Client: A single arginine stands among the acidic and hydrophobic residues of this site on the UPF0223 protein BN424_1372, from Lactobacillales. What suits such a surface?

The target sequence is: MEKSYSYPIDLDWTQDEMIQVIDLWRMVELAYEKGVSREDFLKKYQAFKKVVPAIGEEKKWGREFEHISGYSLYKVVKEAKESNRKSIKL

The starting minibinder, 91 residues long, is: SPSPNEIEFKGEPLPVFSRRYLDALIAVIKYGTKEDLIEFAKGLISLLEDHYGVDLSETLAALDKMDMEQLVKTIFKLEMKAMALEKARAQ

Modelled complex:
């Protein structure tokens, strides 16, 4: 299951902001591929929300990532918020 | 002949946008030195010059004067250029 794509980023972000957003993309990948800690995912999601606080922008970036990767940020966030398990695996 | 979409970084061939490439990029952005970022950028510059014929001599000469944030942004700009050129070649 090798995928080849570029992580969506905004060049107007600082380096730290880019890192936080890329970290979220990698957590979404882990949720689909190997599983990810629910707590770790939610922590990275909160860091992402500091960079992208507007829900409309979050949806835009999530759709861009889903278009290139096939992985839905929305579904992982929903699962992480609704699950009582320690690990998320889609 | 070598793949037109690979860079060399720390002696390793990294097919651009592969998982090995993305892992290396993220490690460099998170934990790398300025010199690591410069080496990564030079890999992308070499790819663009050698395989797509882009003249990046000004960018190459400027790398040593950039700070860490400028280097990271330059790497992403080079990636965006590589992606655009590959799309143009494919169509």
């Amino acid at each position: 299951m090798e995928k080849s794509y570029s992580y969506p980023i905004d060049l107007d972000w600082t380096q730290d902001e880019m890192i936080q957003v890329i970290d979220l993309w990698r957590m979404v990948e882990l949720a689909y591929e190997k599983g990810v800690s629910r707590e770790d995912f939610l922590k990275k999601y909160q860091a992402f929300k500091k960079v992208v606080p507007a829900i409309g922008e979050e949806k835009k970036w999530g759709r861009e990532f889903e278009h290139i990767s096939g992985y839905s940020l929305y579904k992982v966030v929903k699962e992480a918020k609704e699950s009582n398990r320690k690990s998320i695996k889609l | 002949s070598p793949s037109p979409n690979e860079i060399e970084f720390k002696g390793e061939p990294l097919p651009v946008f592969s998982r090995r490439y993305l892992d290396a990029l993220i490690a460099v952005i998170k934990y790398g030195t300025k010199e690591d970022l410069i080496e990564f950028a030079k890999g992308l510059i070499s790819l663009l010059e050698d395989h797509y014929g882009v003249d990046l001599s000004e960018t190459l000469a400027a790398l040593d004067k950039m700070d860490m944030e400028q280097l990271v942004k330059t790497i992403f700009k080079l990636e965006m250029k590589a992606m655009a050129l590959e799309k143009a070649r494919a169509q």

Consultant: That arginine, target Arg26, pairs with binder Asp23. The binder's first and fourth helices cover a hydrophobic patch that includes target Ile9, Met18 and Ile22, while a binder loop runs beside target Ser4 to Ser6. All structures and outcomes here are predicted, not measured. Each trial is compared with the best design so far, the parent.

Client: What does V72T do in the binder's fourth helix?

Consultant: It ranks about the same, so the parent stays. Valine rests against target Gln15, whereas the similarly sized threonine only grazes Gln15 and Met18. Binder Lys73 gains packing against target Leu11.

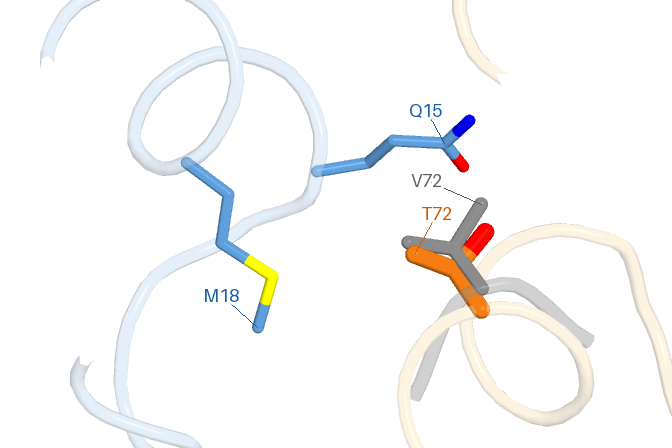
V72T beside target Gln15 and Met18, with the old side chain gray, the new one orange and target residues blue. Only one of the repeated predictions is pictured each time, with dashes for its possible hydrogen bonds; a bond that most other predictions lack is treated as absent in the text.

Client: And V16S, in the loop?

Consultant: Predicted affinity decreases. Both valine and serine merely brush target Ser4, so the contacts do not explain the loss.

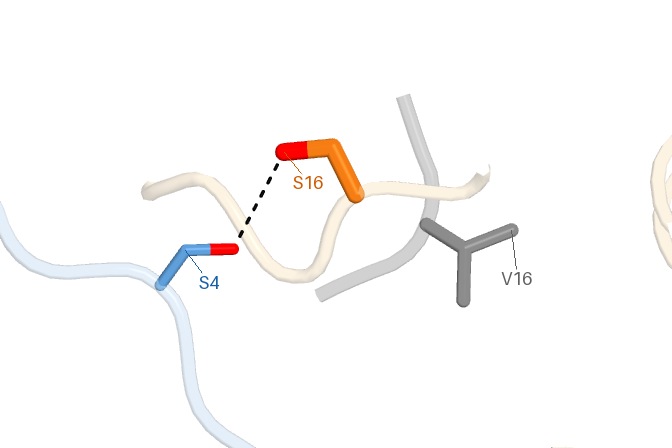
V16S beside target Ser4.

Client: How does E79P fare?

Consultant: It ranks far worse. Glutamate only skims target Ser6, yet with proline the binder has no reliable placement. Proline lacks a backbone amide hydrogen and probably disturbs the fourth helix.

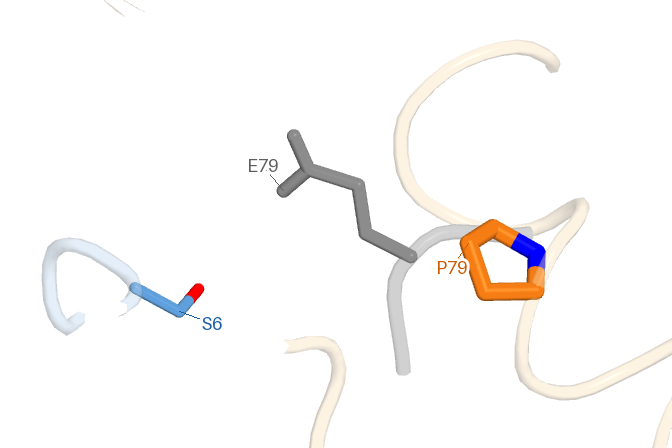
E79P near target Ser6.

Client: What about L22V in the first helix?

Consultant: The calculation disfavors it. Valine keeps leucine's contact with target Tyr7 and adds Arg26, but binder Phe17 loses its backbone hydrogen bonds to target Ser4 and Tyr5, and binder Ile26 leaves Tyr7. The shorter, branched side chain may shift its neighbors.

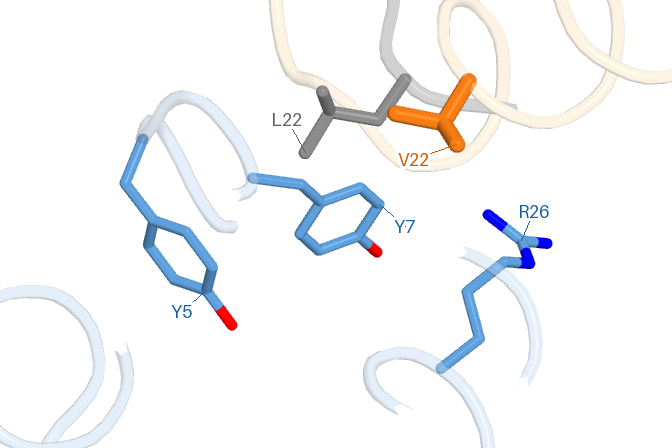
L22V with target Tyr5, Tyr7 and Arg26.

Client: And L22Y?

Consultant: Predicted affinity is essentially unchanged, and leucine stays. Tyrosine still lies against target Tyr7 and adds a hydrogen bond to its backbone, but binder Ile26 loses Tyr7. The changes may cancel.

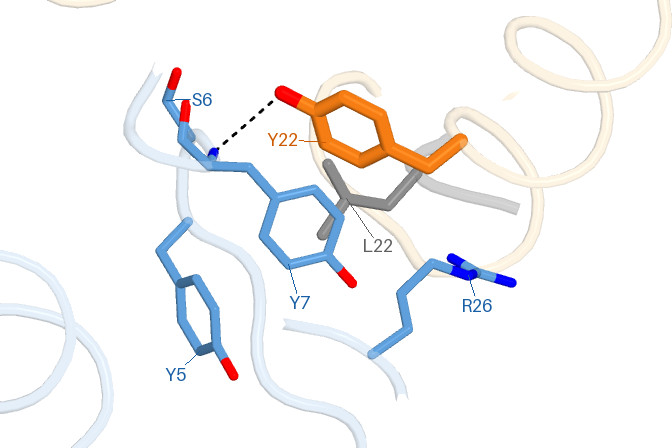
L22Y among target Tyr5, Ser6, Tyr7 and Arg26.

Client: What happens with R19G and E79L together?

Consultant: Predicted affinity falls sharply. In the parent, Arg19 of the first helix hydrogen-bonds to target Tyr5 and forms salt bridges with Glu29 and Glu33, while Glu79 grazes target Ser6. The variant cannot be placed with confidence, and neither substitution can be blamed alone.

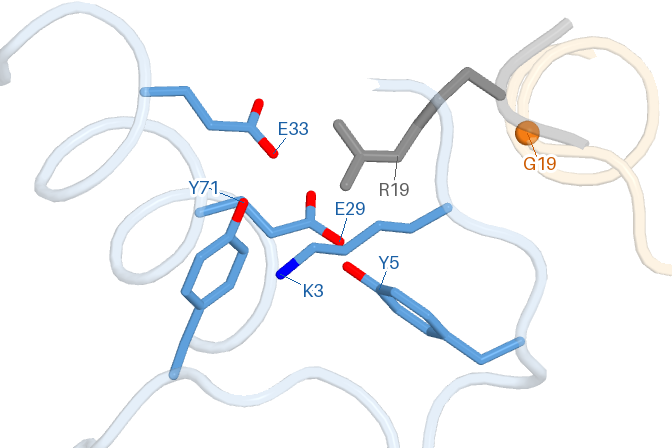
R19G laid onto the parent's pose, near target Tyr5, Glu29 and Glu33.

Client: And R19W with E69A?

Consultant: This pair ranks worse. Tryptophan lies against target Lys3, Arg26, Glu29 and Glu33 but cannot form arginine's salt bridges. Alanine, in the fourth helix, gives up glutamate's contact with target Thr14, and binder Phe17 loses its backbone hydrogen bonds.

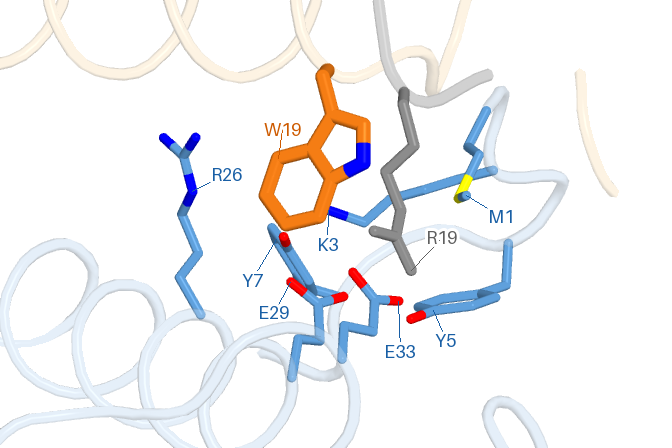
R19W with target Lys3, Arg26, Glu29 and Glu33.

Client: What does F17G do in the loop?

Consultant: Predicted affinity rises greatly, and this variant becomes the parent. Phenylalanine's packing along target Ser4, Tyr5 and Ser6 disappears, as does its bond to Ser4, but glycine keeps the backbone pairing with Tyr5. Elsewhere, binder Leu22 meets target Tyr5, binder Glu69 reaches target Gln15, and binder Lys73 bonds to the backbone of target Trp13. Removing the side chain may let both helices settle more closely.

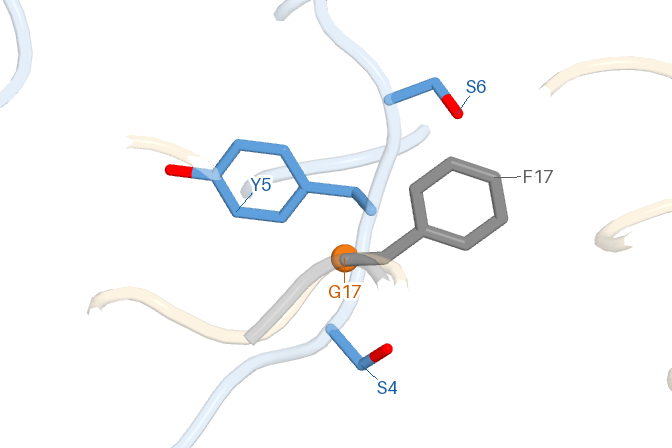
F17G alongside target Ser4, Tyr5 and Ser6.

Client: How about I29K in the first helix?

Consultant: It is strongly disfavored. Isoleucine sits against target Ile19, with a backbone hydrogen bond to Gln15, whereas lysine yields no dependable pose. A charge probably suits this hydrophobic contact poorly.

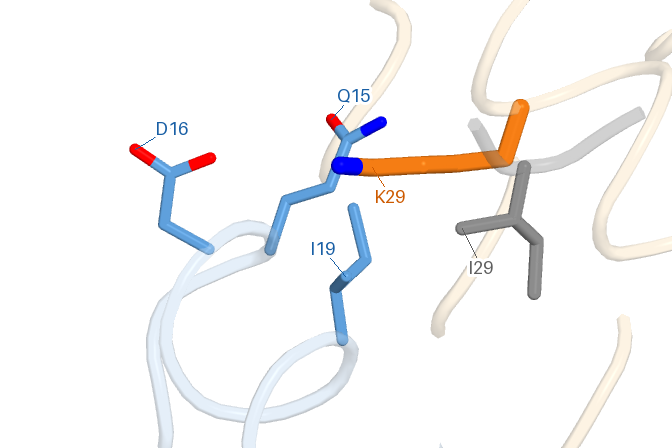
I29K laid onto the parent's pose, near target Gln15, Asp16 and Ile19.

Client: And K73V with M83Q, both in the fourth helix?

Consultant: Together they rank far worse. Lysine bonds to the backbone of target Leu11 and Trp13 and leans on Met18, while valine hardly reaches Leu11 or Met18. Glutamine trades methionine's packing against target Tyr5 for a hydrogen bond to Ser6, and binder Phe76 loses target Ile22. Either substitution could be responsible.

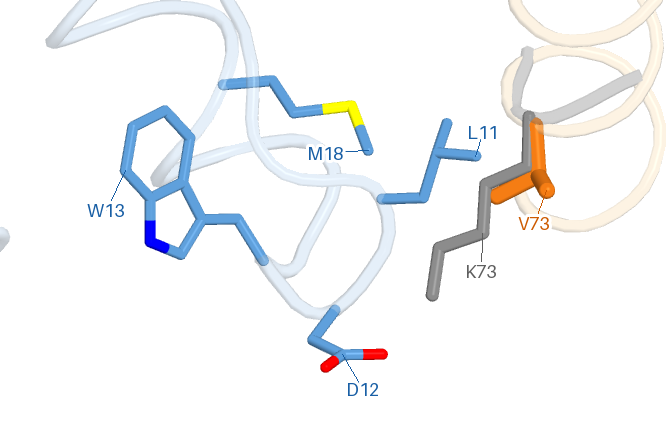
K73V with target Leu11, Asp12, Trp13 and Met18.

Client: What does V16N do?

Consultant: Predicted affinity decreases steeply. In this parent, valine makes a backbone hydrogen bond to target Ser4, but asparagine just brushes Lys3. Binder Gly17 and Leu22 lose their hold on target Tyr5, and binder Glu69 leaves target Thr14. Since serine also ranks worse, valine may help keep the loop extended.

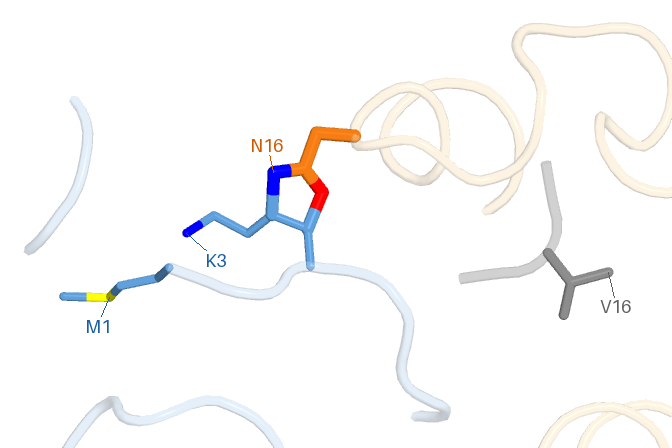
V16N near target Met1 and Lys3, with the parent laid onto the new pose.

Client: What about G17L with D23T?

Consultant: The calculation strongly disfavors them. Leucine covers target Ser4 to Ser6 and bonds to Ser4, but loses glycine's backbone pairing with Tyr5. Threonine forfeits the salt bridge to target Arg26. Packing shifts elsewhere too, and the two effects cannot be separated.

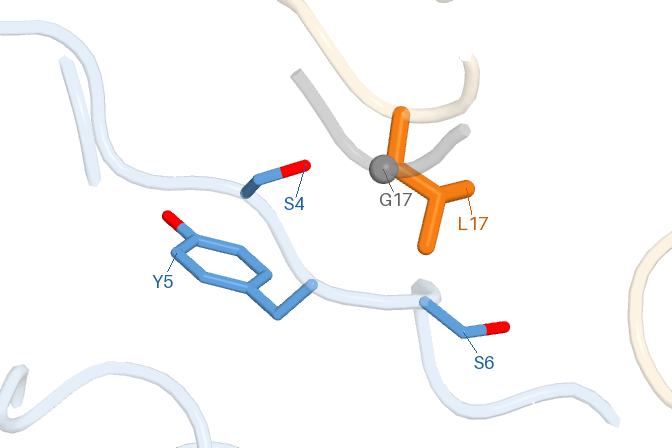
G17L alongside target Ser4, Tyr5 and Ser6.

Client: And G17H alone?

Consultant: It ranks far worse. Histidine keeps the backbone pairing with target Tyr5, adds a bond to Ser4 and rests on Tyr5 and Ser6. However, binder Glu69, Lys73 and Met83 lose target Gln15, Trp13 and Tyr5, respectively. Extra local contact seems to cost the fourth helix its fit.

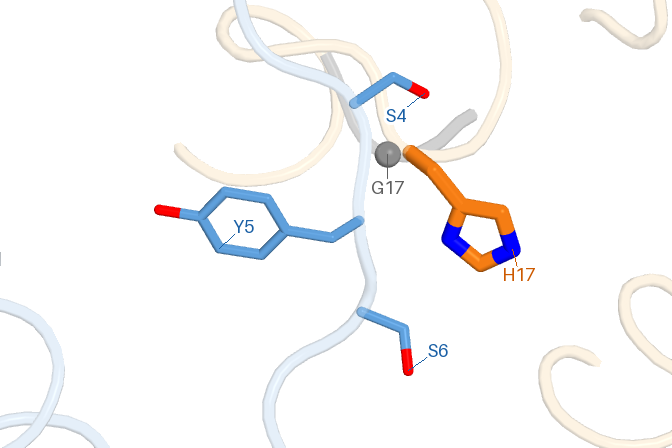
G17H alongside target Ser4, Tyr5 and Ser6.

Client: How does E79L fare by itself?

Consultant: Predicted affinity falls a long way. Glutamate hydrogen-bonds to target Ser6 in this parent, while leucine can only press against it. The fourth helix gains a contact with target Ser4 but loses others with Leu11, Trp13 and Gln15, suggesting that glutamate helps position it.

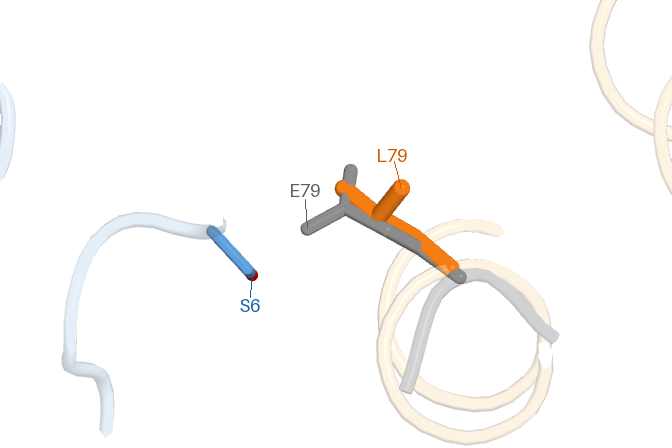
E79L beside target Ser6.

Client: What happens with L22N and E86I?

Consultant: Predicted affinity increases, and both substitutions carry forward into the new parent. Asparagine stays against target Tyr7 and replaces leucine's packing against Tyr5 with a hydrogen bond to its backbone. Binder position 86, in the fourth helix, has no lasting target contact before or after. The new bond is a plausible cause, though this trial does not isolate it.

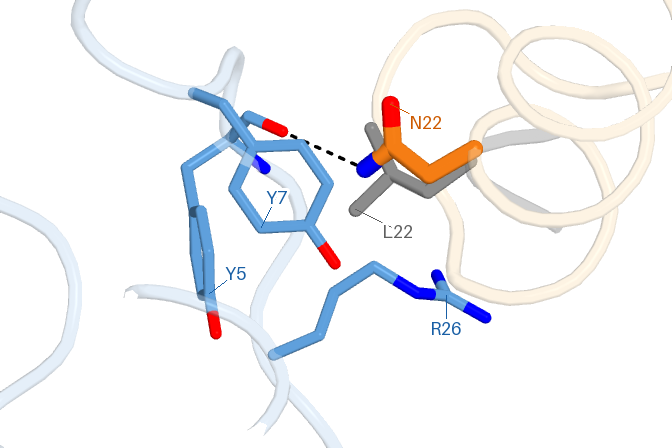
L22N with target Tyr5, Tyr7 and Arg26.

Client: And G17S with R19Y?

Consultant: That variant ranks far worse. Serine touches target Ser4 and Tyr5 without glycine's backbone pairing. Arginine's salt bridges, here to target Glu2, Glu29 and Glu33, give way to a tyrosine with no stable contact. Binder Asn22 also loses its bond to target Tyr5. Both substitutions may contribute.

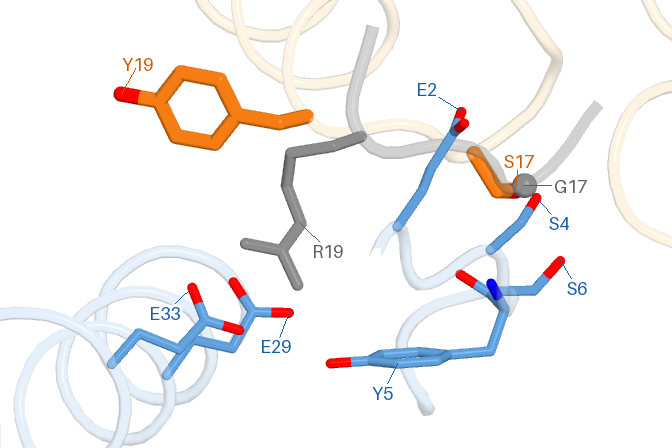
R19Y and G17S with target Glu2, Ser4, Tyr5, Glu29 and Glu33.

Client: What about R19N with E69W?

Consultant: Predicted affinity decreases greatly. Asparagine scarcely reaches target Arg26, Glu29 and Glu33, and the salt bridges vanish. Tryptophan extends glutamate's contact with target Thr14 and Gln15 to Trp13 and Met18, but binder Gly17 and Asn22 lose their bonds to target Tyr5. The broader packing apparently does not compensate.

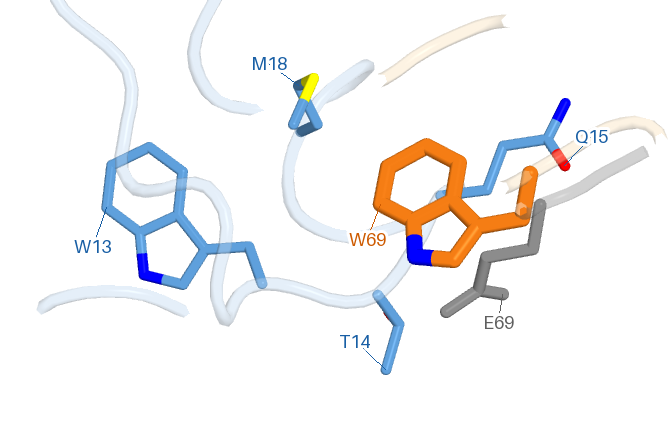
E69W among target Trp13, Thr14, Gln15 and Met18.

Client: How does N22E compare?

Consultant: It ranks worse. Glutamate keeps target Tyr7 and gains a salt bridge to Lys3, which binder Gly17 and Arg19 also now contact. But the bond from position 22 to the target's Tyr5 backbone goes, and binder Ile26 leaves target Arg26. Asparagine's side chain can donate a hydrogen bond, which may be its advantage.

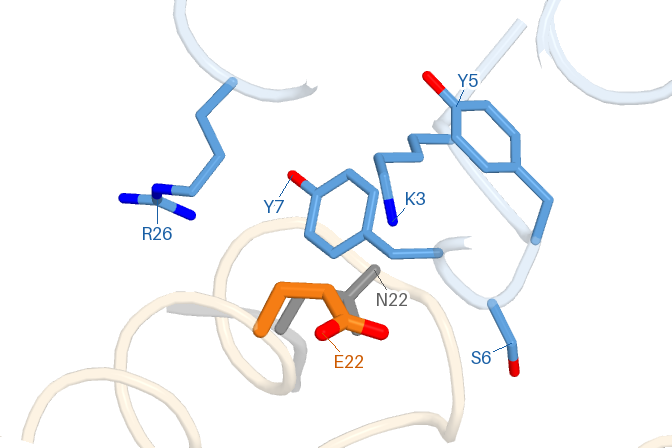
N22E with target Lys3, Tyr5, Tyr7 and Arg26.

Client: And R19L?

Consultant: It is heavily disfavored by the calculation. Leucine finds no steady partner where arginine bridges target Glu2, Glu29 and Glu33, and binder Glu69 loses target Thr14. This single substitution suggests that a long, positive side chain matters here, consistent with every paired replacement of Arg19.

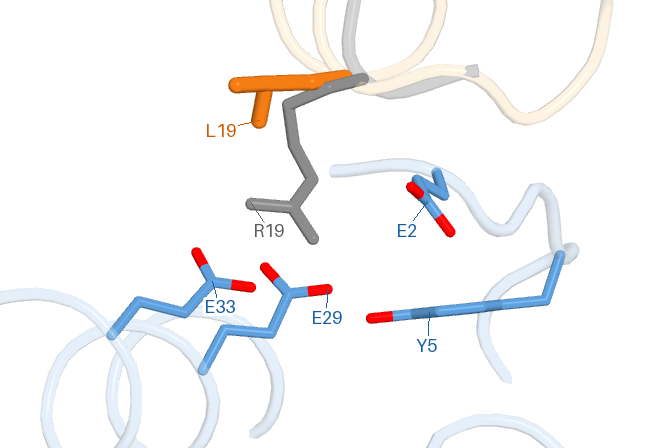
R19L with target Glu2, Tyr5, Glu29 and Glu33.

Client: Which design ranks best overall?

Consultant: The one carrying F17G, L22N and E86I, which ranks far better than the start and has a confidently predicted interface: SPSPNEIEFKGEPLPVGSRRYNDALIAVIKYGTKEDLIEFAKGLISLLEDHYGVDLSETLAALDKMDMEQLVKTIFKLEMKAMALIKARAQ

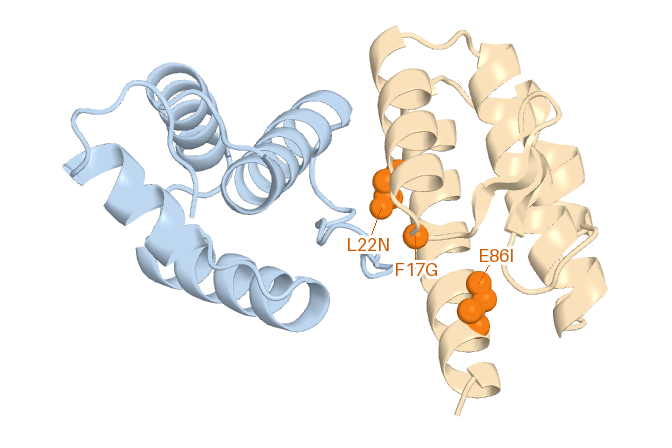
The final complex, with the target pale blue, the binder pale orange and side chains that differ from the start as orange spheres.

Client: So what does this target want from a binder?

Consultant: The predictions favor hydrogen bonding along the target's N-terminal loop, through binder Val16, Gly17, Asn22 and Glu79. Position 17 does best without a side chain, and position 22 appears to suit a small amide. They also favor a long cation, binder Arg19, facing the target's glutamate cluster.

Binder Ile26, Ile29, Phe76 and Met80 cover the hydrophobic patch, and Lys73 reaches the target backbone. Binder Asp23 and Lys30 pair with target Arg26 and Asp23, respectively. Most of these roles rest on modelled contacts rather than isolated substitutions.

The calculation disfavors bulk at binder position 17, small polar residues at 16, loss of charge at 19, valine or glutamate at 22, lysine at 29, and proline or leucine at 79.